Minibinder variants against dTDP-4-dehydrorhamnose reductase

The target is dTDP-4-dehydrorhamnose reductase, a bacterial enzyme of rhamnose biosynthesis. Its site spans helices, strands and loops, mixing aromatic and aliphatic patches with charged side chains.

Target sequence: MAAKKKRILIIGDQGQVGWELQRAMTTLGDVITIGRRTKSLTIDLADPGTIRKAVREIKPDWIINAAAYTAVDKAEEEHELAMAVNGTAPGVLAEEAKAMKATLIHYSTDYVFDGKATEPYKEESPTNPLSVYGKTKLAGEKAVEAVDGRYLIFRTSWVYGNRGHNFLMTIRRLAQEREELKIVDDQYGAPTWCRHIAEATGQIVAQCVVDSDLVDEKRGLYHLSSDGMTTWYVFSRSIFELMREADEKILLQSVKPITTEEYPLPAPRPGYSGLDNAKLRHHFGVVLPDWELVLDQVMEEQR

Starting minibinder, 76 residues: MSEKERLIAQIREAKERLKVAAKHKPDKEADYHLAVMYLAFMDELEKMSVKELRKFLSDVEKFIAELEGALQEYHF

Computed backbone of the complex, before any changes:
């Protein structure tokens, strides 16, 4: 007889990472989501009472929070809402997880850094977020840590994939409509496949299920991104080149680099957000490939 | 005034609406980069044919409407 299945609550199940998590976690336990198919139970991350009620009713063994207020520019005008969802709610989730001896997995962002580094950021590197989004996400990390329960926080960057609303899908659409694209070439980071984030999470959960002491030993903050780094311009040019190699019929003929200062928008973006993933590899043996190899795999999946 | 001149004027009026709409509900980095790309293309309108300007205006208006519609339906 198998042991009783783990109850895995996924919050933010309709986002890129959340959608992949629903699939990746099914081999590890019973996946539970809120809102779409259970109208009697809802969760509003801006309302702590709804969080507490939902978690207490579900009684999960794992809570995976893939939800966030992600409107980076709009957060500059909705500071209180961004703080409630990104800063306060993760702490409430951590409190409820601790009370029922569950483990919380939470996702954070490379936007906790100010972009002045010349080497990839380590988990212990000083934070200095430039935007309200970055500040509220950092507040969420600190709220989870302050509860001092069982948790893992993964900072990731430039999340994309083959469905939904992301940079790759935007470039693919515009390639059918424009002969030329103009894309910033002065913002550096690592494009990270949402499937890899979910699969890495699943591999880590599997280790923690087998070794029940592992979370207590390895809890904390981890960077989780593709290896290497690039610019949005170089990333888009690589997408374009792969579409051409696949003999896709597109209107796009060229991609031209521009600077952030040429077309500023309200929330500042860091110029450099490369993440050092060595801690993840050392603690869990999980390694994401270089972003360019990842993009090859992502593009091959479409065909 | 020519059709081309009218279309360019309409697109330039849309520029400020785009900046305002982009403040309210771009959910993803994709929306940020699309907004940046549209703003960049608005510096080169004189190079576009009438047919290209019509499509560009239509695309920009649709994007603005999508951003504005998301604001109306935003819930927790």

The binder's second helix supplies most of the starting contacts, meeting target residues such as Phe167, Leu174, Lys182, Trp232 and Tyr263. Every structure and every statement about binding here comes from a computed prediction of the interface, not from measurement.

1. What happens with phenylalanine in place of the binder's Glu29 and lysine in place of Glu44? The pair is expected to reduce affinity, so the starting design remains the running best. Glu29 hydrogen-bonds to target Tyr111 and rests against Trp232, while Glu44 forms a salt bridge with target Lys182. The variant cannot be placed reliably. Phenylalanine cannot make that hydrogen bond and lysine would face a like charge, so either mutation could be responsible.

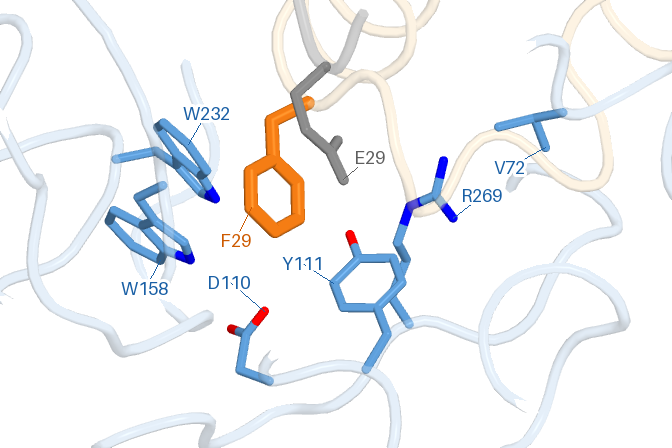
Phenylalanine in place of Glu29 near target Tyr111, Trp232 and Arg269, with the old side chain gray, the new one orange and target residues blue. Dashes in these pictures mark polar contacts in a single prediction; the description keeps to bonds found in a majority of the models.

2. How does the binder fare with aspartate in place of Lys25 and tyrosine in place of Asp43? The modelled interface deteriorates sharply, and neither mutation is kept. Lys25, in a loop, only grazes target Lys74, whereas Asp43 on the second helix lies against target Tyr263 and hydrogen-bonds to it. No dependable pose emerges. Trading that small acceptor for a bulky ring seems the likelier cause, though this step does not separate the two.

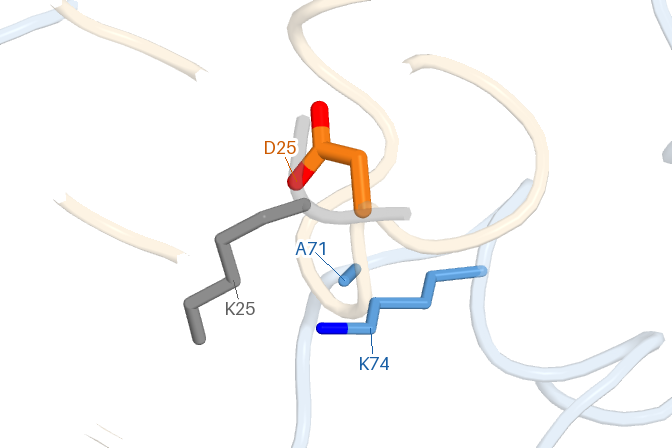
Aspartate in place of Lys25, overlaid on the earlier pose beside target Ala71 and Lys74.

3. What does arginine in place of the binder's Lys55 do? Predicted affinity is essentially unchanged, and the running best keeps lysine. Both side chains reach from the third helix to target Glu177, and arginine adds a salt bridge. Elsewhere, contacts with target Thr70 and Ala68 appear while binder Leu39 leaves target Tyr263, so gains and losses may cancel.

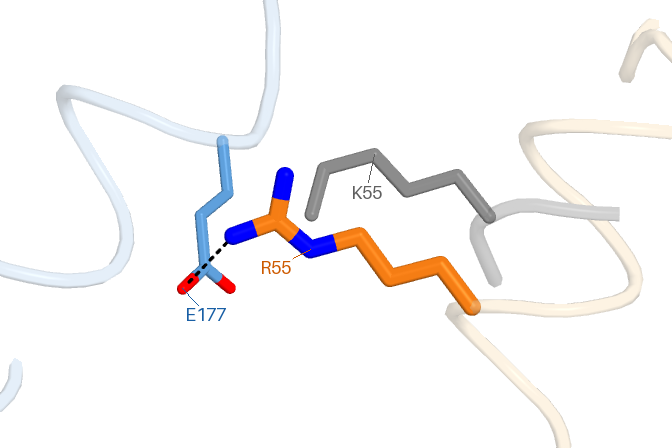
Arginine in place of Lys55, beside target Glu177.

4. What follows from tyrosine in place of the binder's Lys23 and phenylalanine in place of His33? Affinity is expected to fall greatly, and the pair is dropped. Lys23, on the first helix, touches target Pro266 and shares a backbone hydrogen bond with target Lys74. His33 nestles against target Phe167 and Trp232, hydrogen-bonding to the latter. Phenylalanine offers a ring without the bonding nitrogens, which may matter, but the variant's placement is uncertain and either mutation could contribute.

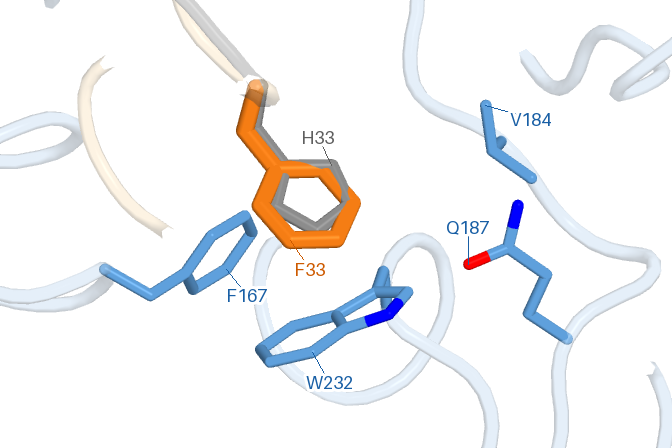
Phenylalanine in place of His33, with target Phe167, Val184, Gln187 and Trp232.

5. What about serine in place of the binder's Asp27 and isoleucine in place of Asp43? The modelled interface deteriorates severely, leaving the running best as it is. Asp27 sits in a loop and just brushes target Thr70 and Ala71. The prediction settles on no clear arrangement, but isoleucine cannot reproduce the hydrogen bond from Asp43 to target Tyr263, which again casts suspicion on position 43.

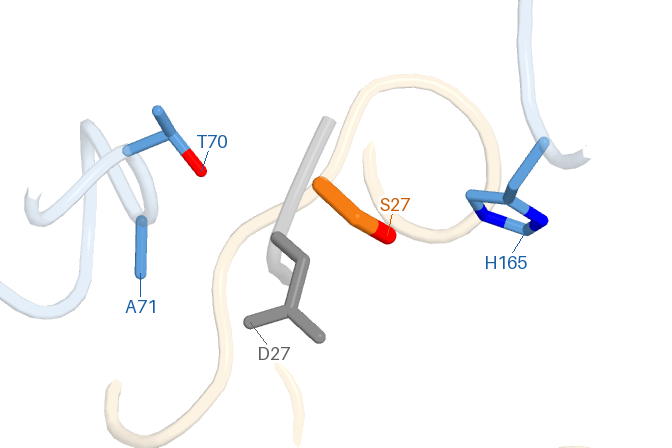
Serine in place of Asp27, overlaid on the earlier pose near target Thr70, Ala71 and His165.

6. What is the effect of glutamate in place of the binder's Ala40? This mutation alone is expected to reduce affinity greatly, and alanine stays. Its methyl group, on the second helix, fits against target Lys182 and Tyr263. Glutamate might seem a natural partner for the lysine, yet the variant has no trustworthy pose. The spot is probably too confined for a longer, charged side chain.

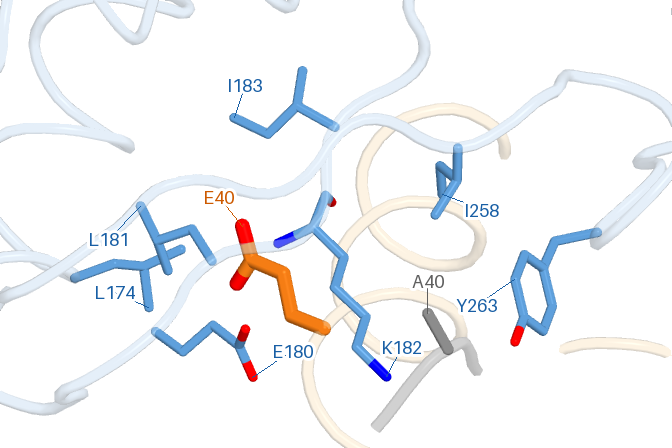
Glutamate in place of Ala40, overlaid on the earlier pose among target Lys182, Ile258 and Tyr263.

7. How does the binder respond to arginine in place of Lys23 and leucine in place of Val36? A large loss of affinity is predicted, so both are set aside. Lys23 contacts target Pro266, and Val36 on the second helix leans on target Tyr263. Each mutation preserves chemical character while adding size. Crowding is therefore plausible, but there is no reliable model of the new contacts to confirm it.

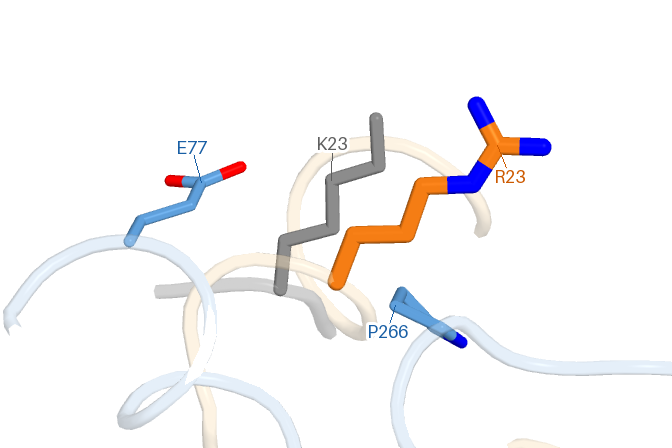
Arginine in place of Lys23, overlaid on the earlier pose with target Glu77 and Pro266.

8. What comes of leucine in place of the binder's Met37 together with tyrosine in place of Asp43? The modelled interface deteriorates greatly, and the starting design is still the running best. Met37 reaches from the second helix into a hydrophobic patch of target Leu174, Leu181 and Ile183, where branched leucine may fit less well than flexible methionine. The variant cannot be positioned with confidence, and it also gives up the aspartate that bonds to target Tyr263, so the blame cannot be divided.

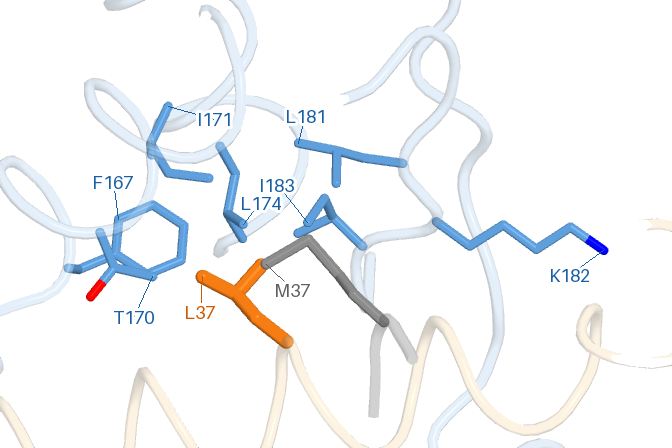
Leucine in place of Met37, with target Leu174, Leu181 and Ile183.

9. What happens with methionine in place of the binder's Asp27? It is expected to enhance affinity, and this variant becomes the running best. Aspartate skims target Thr70 and Ala71, and methionine makes only glancing contact with target Arg269. Elsewhere, binder Ala30 gains target His165 and binder Phe76 gains target Ser108, while binder Tyr74 eases away from target Tyr69. Methionine's own contacts do not explain the gain; removing a charge may let the loop settle differently.

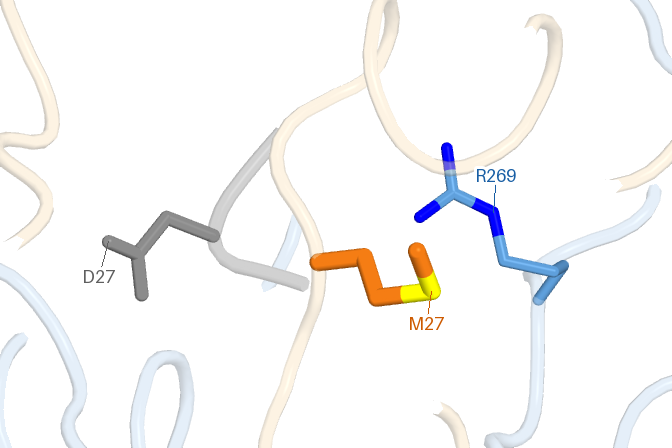
Methionine in place of Asp27, with the two binders superimposed near target Arg269.

10. What does phenylalanine in place of the binder's Tyr74 do? The modelled interface deteriorates, so tyrosine is retained. In the running best this tail residue lightly touches target Ala67, Ala68 and Tyr69, whereas phenylalanine holds no lasting contact. Binder Asp31 also loses its packing against target His165, although binder Met37 gains target Ile183. The hydroxyl, the only chemical difference, may help orient the tail.

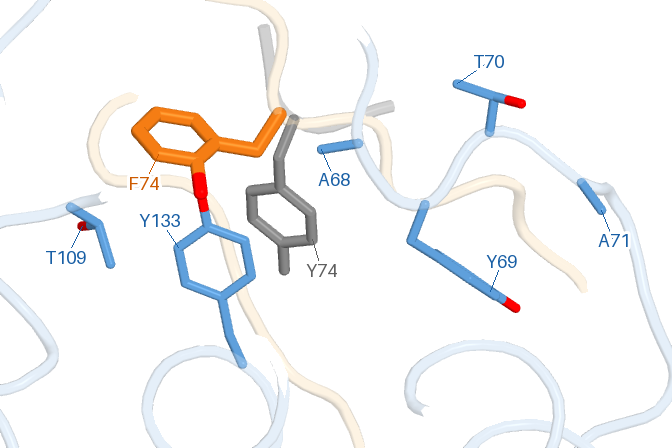
Phenylalanine in place of Tyr74, near target Ala68, Tyr69 and Thr70.

11. And leucine in place of the binder's Lys28? The modelled interface holds about level, and the mutation is not carried forward. Lysine lies against target His165, while leucine meets target Thr70 instead. This loop position appears to trade one contact for another, with little dependence on the positive charge.

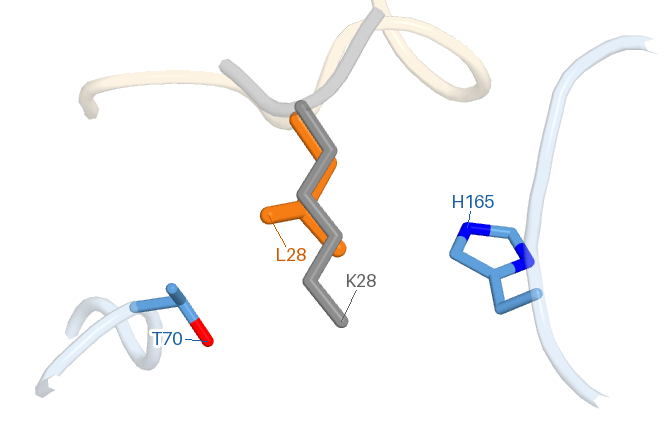
Leucine in place of Lys28, with target Thr70 and His165.

12. How does the binder fare with aspartate in place of Ala40 and serine in place of Glu68? Together they are expected to reduce affinity, and the running best stands. Asp40 keeps alanine's neighbours, adding a salt bridge to target Lys182 and a hydrogen bond to target Tyr263. In the binder's loop, Glu68 has no persistent partner and serine merely grazes target Asp73. The added bonds do not account for the decline. Partly burying a charge at position 40 may cost more than they return, consistent with step 6, though serine could contribute.

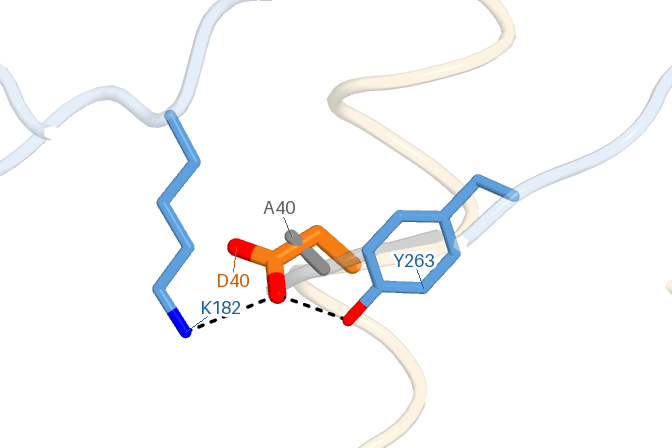
Aspartate in place of Ala40, with target Lys182 and Tyr263.

13. What follows from isoleucine in place of the binder's Tyr32 and leucine in place of Met37? Predicted affinity drops steeply, and neither is adopted. Tyr32, on the second helix, hydrogen-bonds to target Gln187 and lies against Leu265 and Arg269, while Met37 touches target Leu174 and Leu181. No convincing pose is found. Isoleucine lacks both ring and hydroxyl, a plausible cost, but the leucine may also play a part.

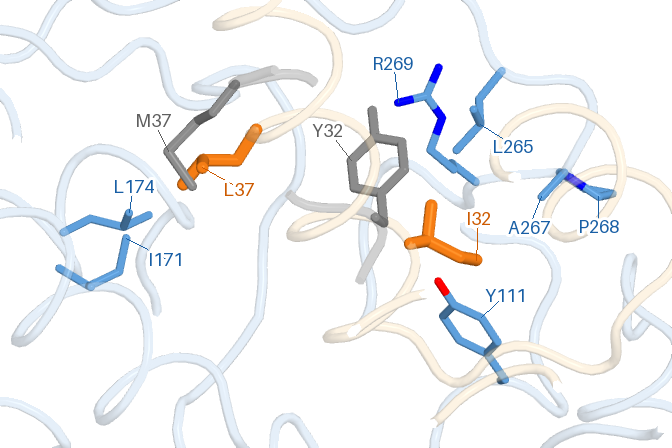
Isoleucine in place of Tyr32 and leucine in place of Met37, with target Leu174, Leu265 and Arg269.

14. What about tyrosine in place of both Leu34 and Asp43 of the binder? The modelled interface deteriorates markedly, and the running best is unchanged. Leu34 sits on the second helix against target Thr170 and Leu174, where a larger ring might not fit. The new contacts cannot be modelled dependably, and because every variant lacking Asp43 fares very poorly, this step says little about position 34 alone.

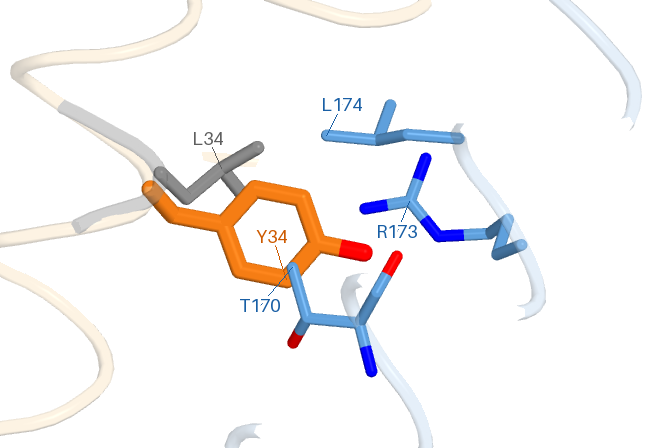
Tyrosine in place of Leu34, overlaid on the earlier pose with target Thr170, Arg173 and Leu174.

15. What comes of proline in place of the binder's Glu68 and leucine in place of Phe76? The modelled interface improves greatly, and both mutations enter the running best. Neither residue at position 68 holds a stable target contact. At the binder's tip, Phe76 touches target Val17, Tyr107, Ser108 and Thr156, with a backbone hydrogen bond to Val17. Leu76 bonds backbone to backbone with target Gln16, Val17 and Ala66, and nestles among Val17, Ala66, Ala68 and Tyr107. The pose shifts: binder His24 gains hydrogen bonds to target Lys74 and Glu77, while binder Glu29, Ala30 and Met37 each lose some packing. The smaller leucine may let the tail seat more closely, and proline may stiffen the loop leading to it, but neither is tested alone.

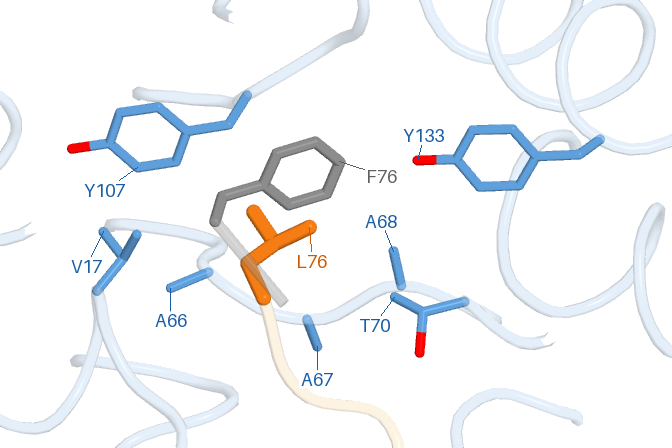
Leucine in place of Phe76, with target Val17, Ala66, Ala68 and Tyr107.

The best design overall carries methionine in place of Asp27, proline in place of Glu68 and leucine in place of Phe76. Its interface is modelled with confidence, and its predicted affinity is far better than that of the start.

Final sequence: MSEKERLIAQIREAKERLKVAAKHKPMKEADYHLAVMYLAFMDELEKMSVKELRKFLSDVEKFIAELPGALQEYHL

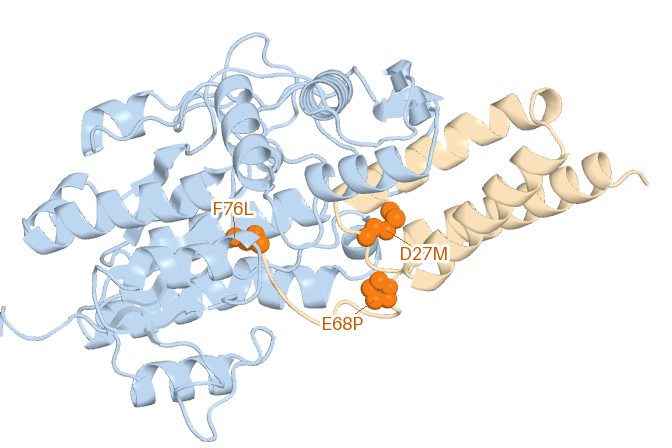
The whole final complex, with the target pale blue, the binder pale orange and the side chains that differ from the start as orange spheres.

What does this target want from a binder? The predictions favor a closely fitted second helix. Its polar anchors are Glu29 for target Tyr111 and Arg269, Tyr32 for target Gln187, His33 for target Trp232, Asp43 for target Tyr263 and Glu44 for target Lys182. Between them lie hydrophobic Leu34, Val36, Met37 and Phe41, with a small, uncharged alanine at position 40. Only that alanine is probed by a single mutation; the case for the others rests on contacts or paired mutations.

Beyond the helix, the predictions favor methionine over aspartate at binder position 27, tyrosine over phenylalanine at 74, and proline at 68 together with leucine at 76, whose backbone bonds to the target's. They tolerate leucine at 28 and arginine at 55. They disfavor an acidic side chain at 40 and variants that enlarge the helix's contact residues or remove their hydrogen-bonding groups, and an extra salt bridge is no guarantee of higher predicted affinity.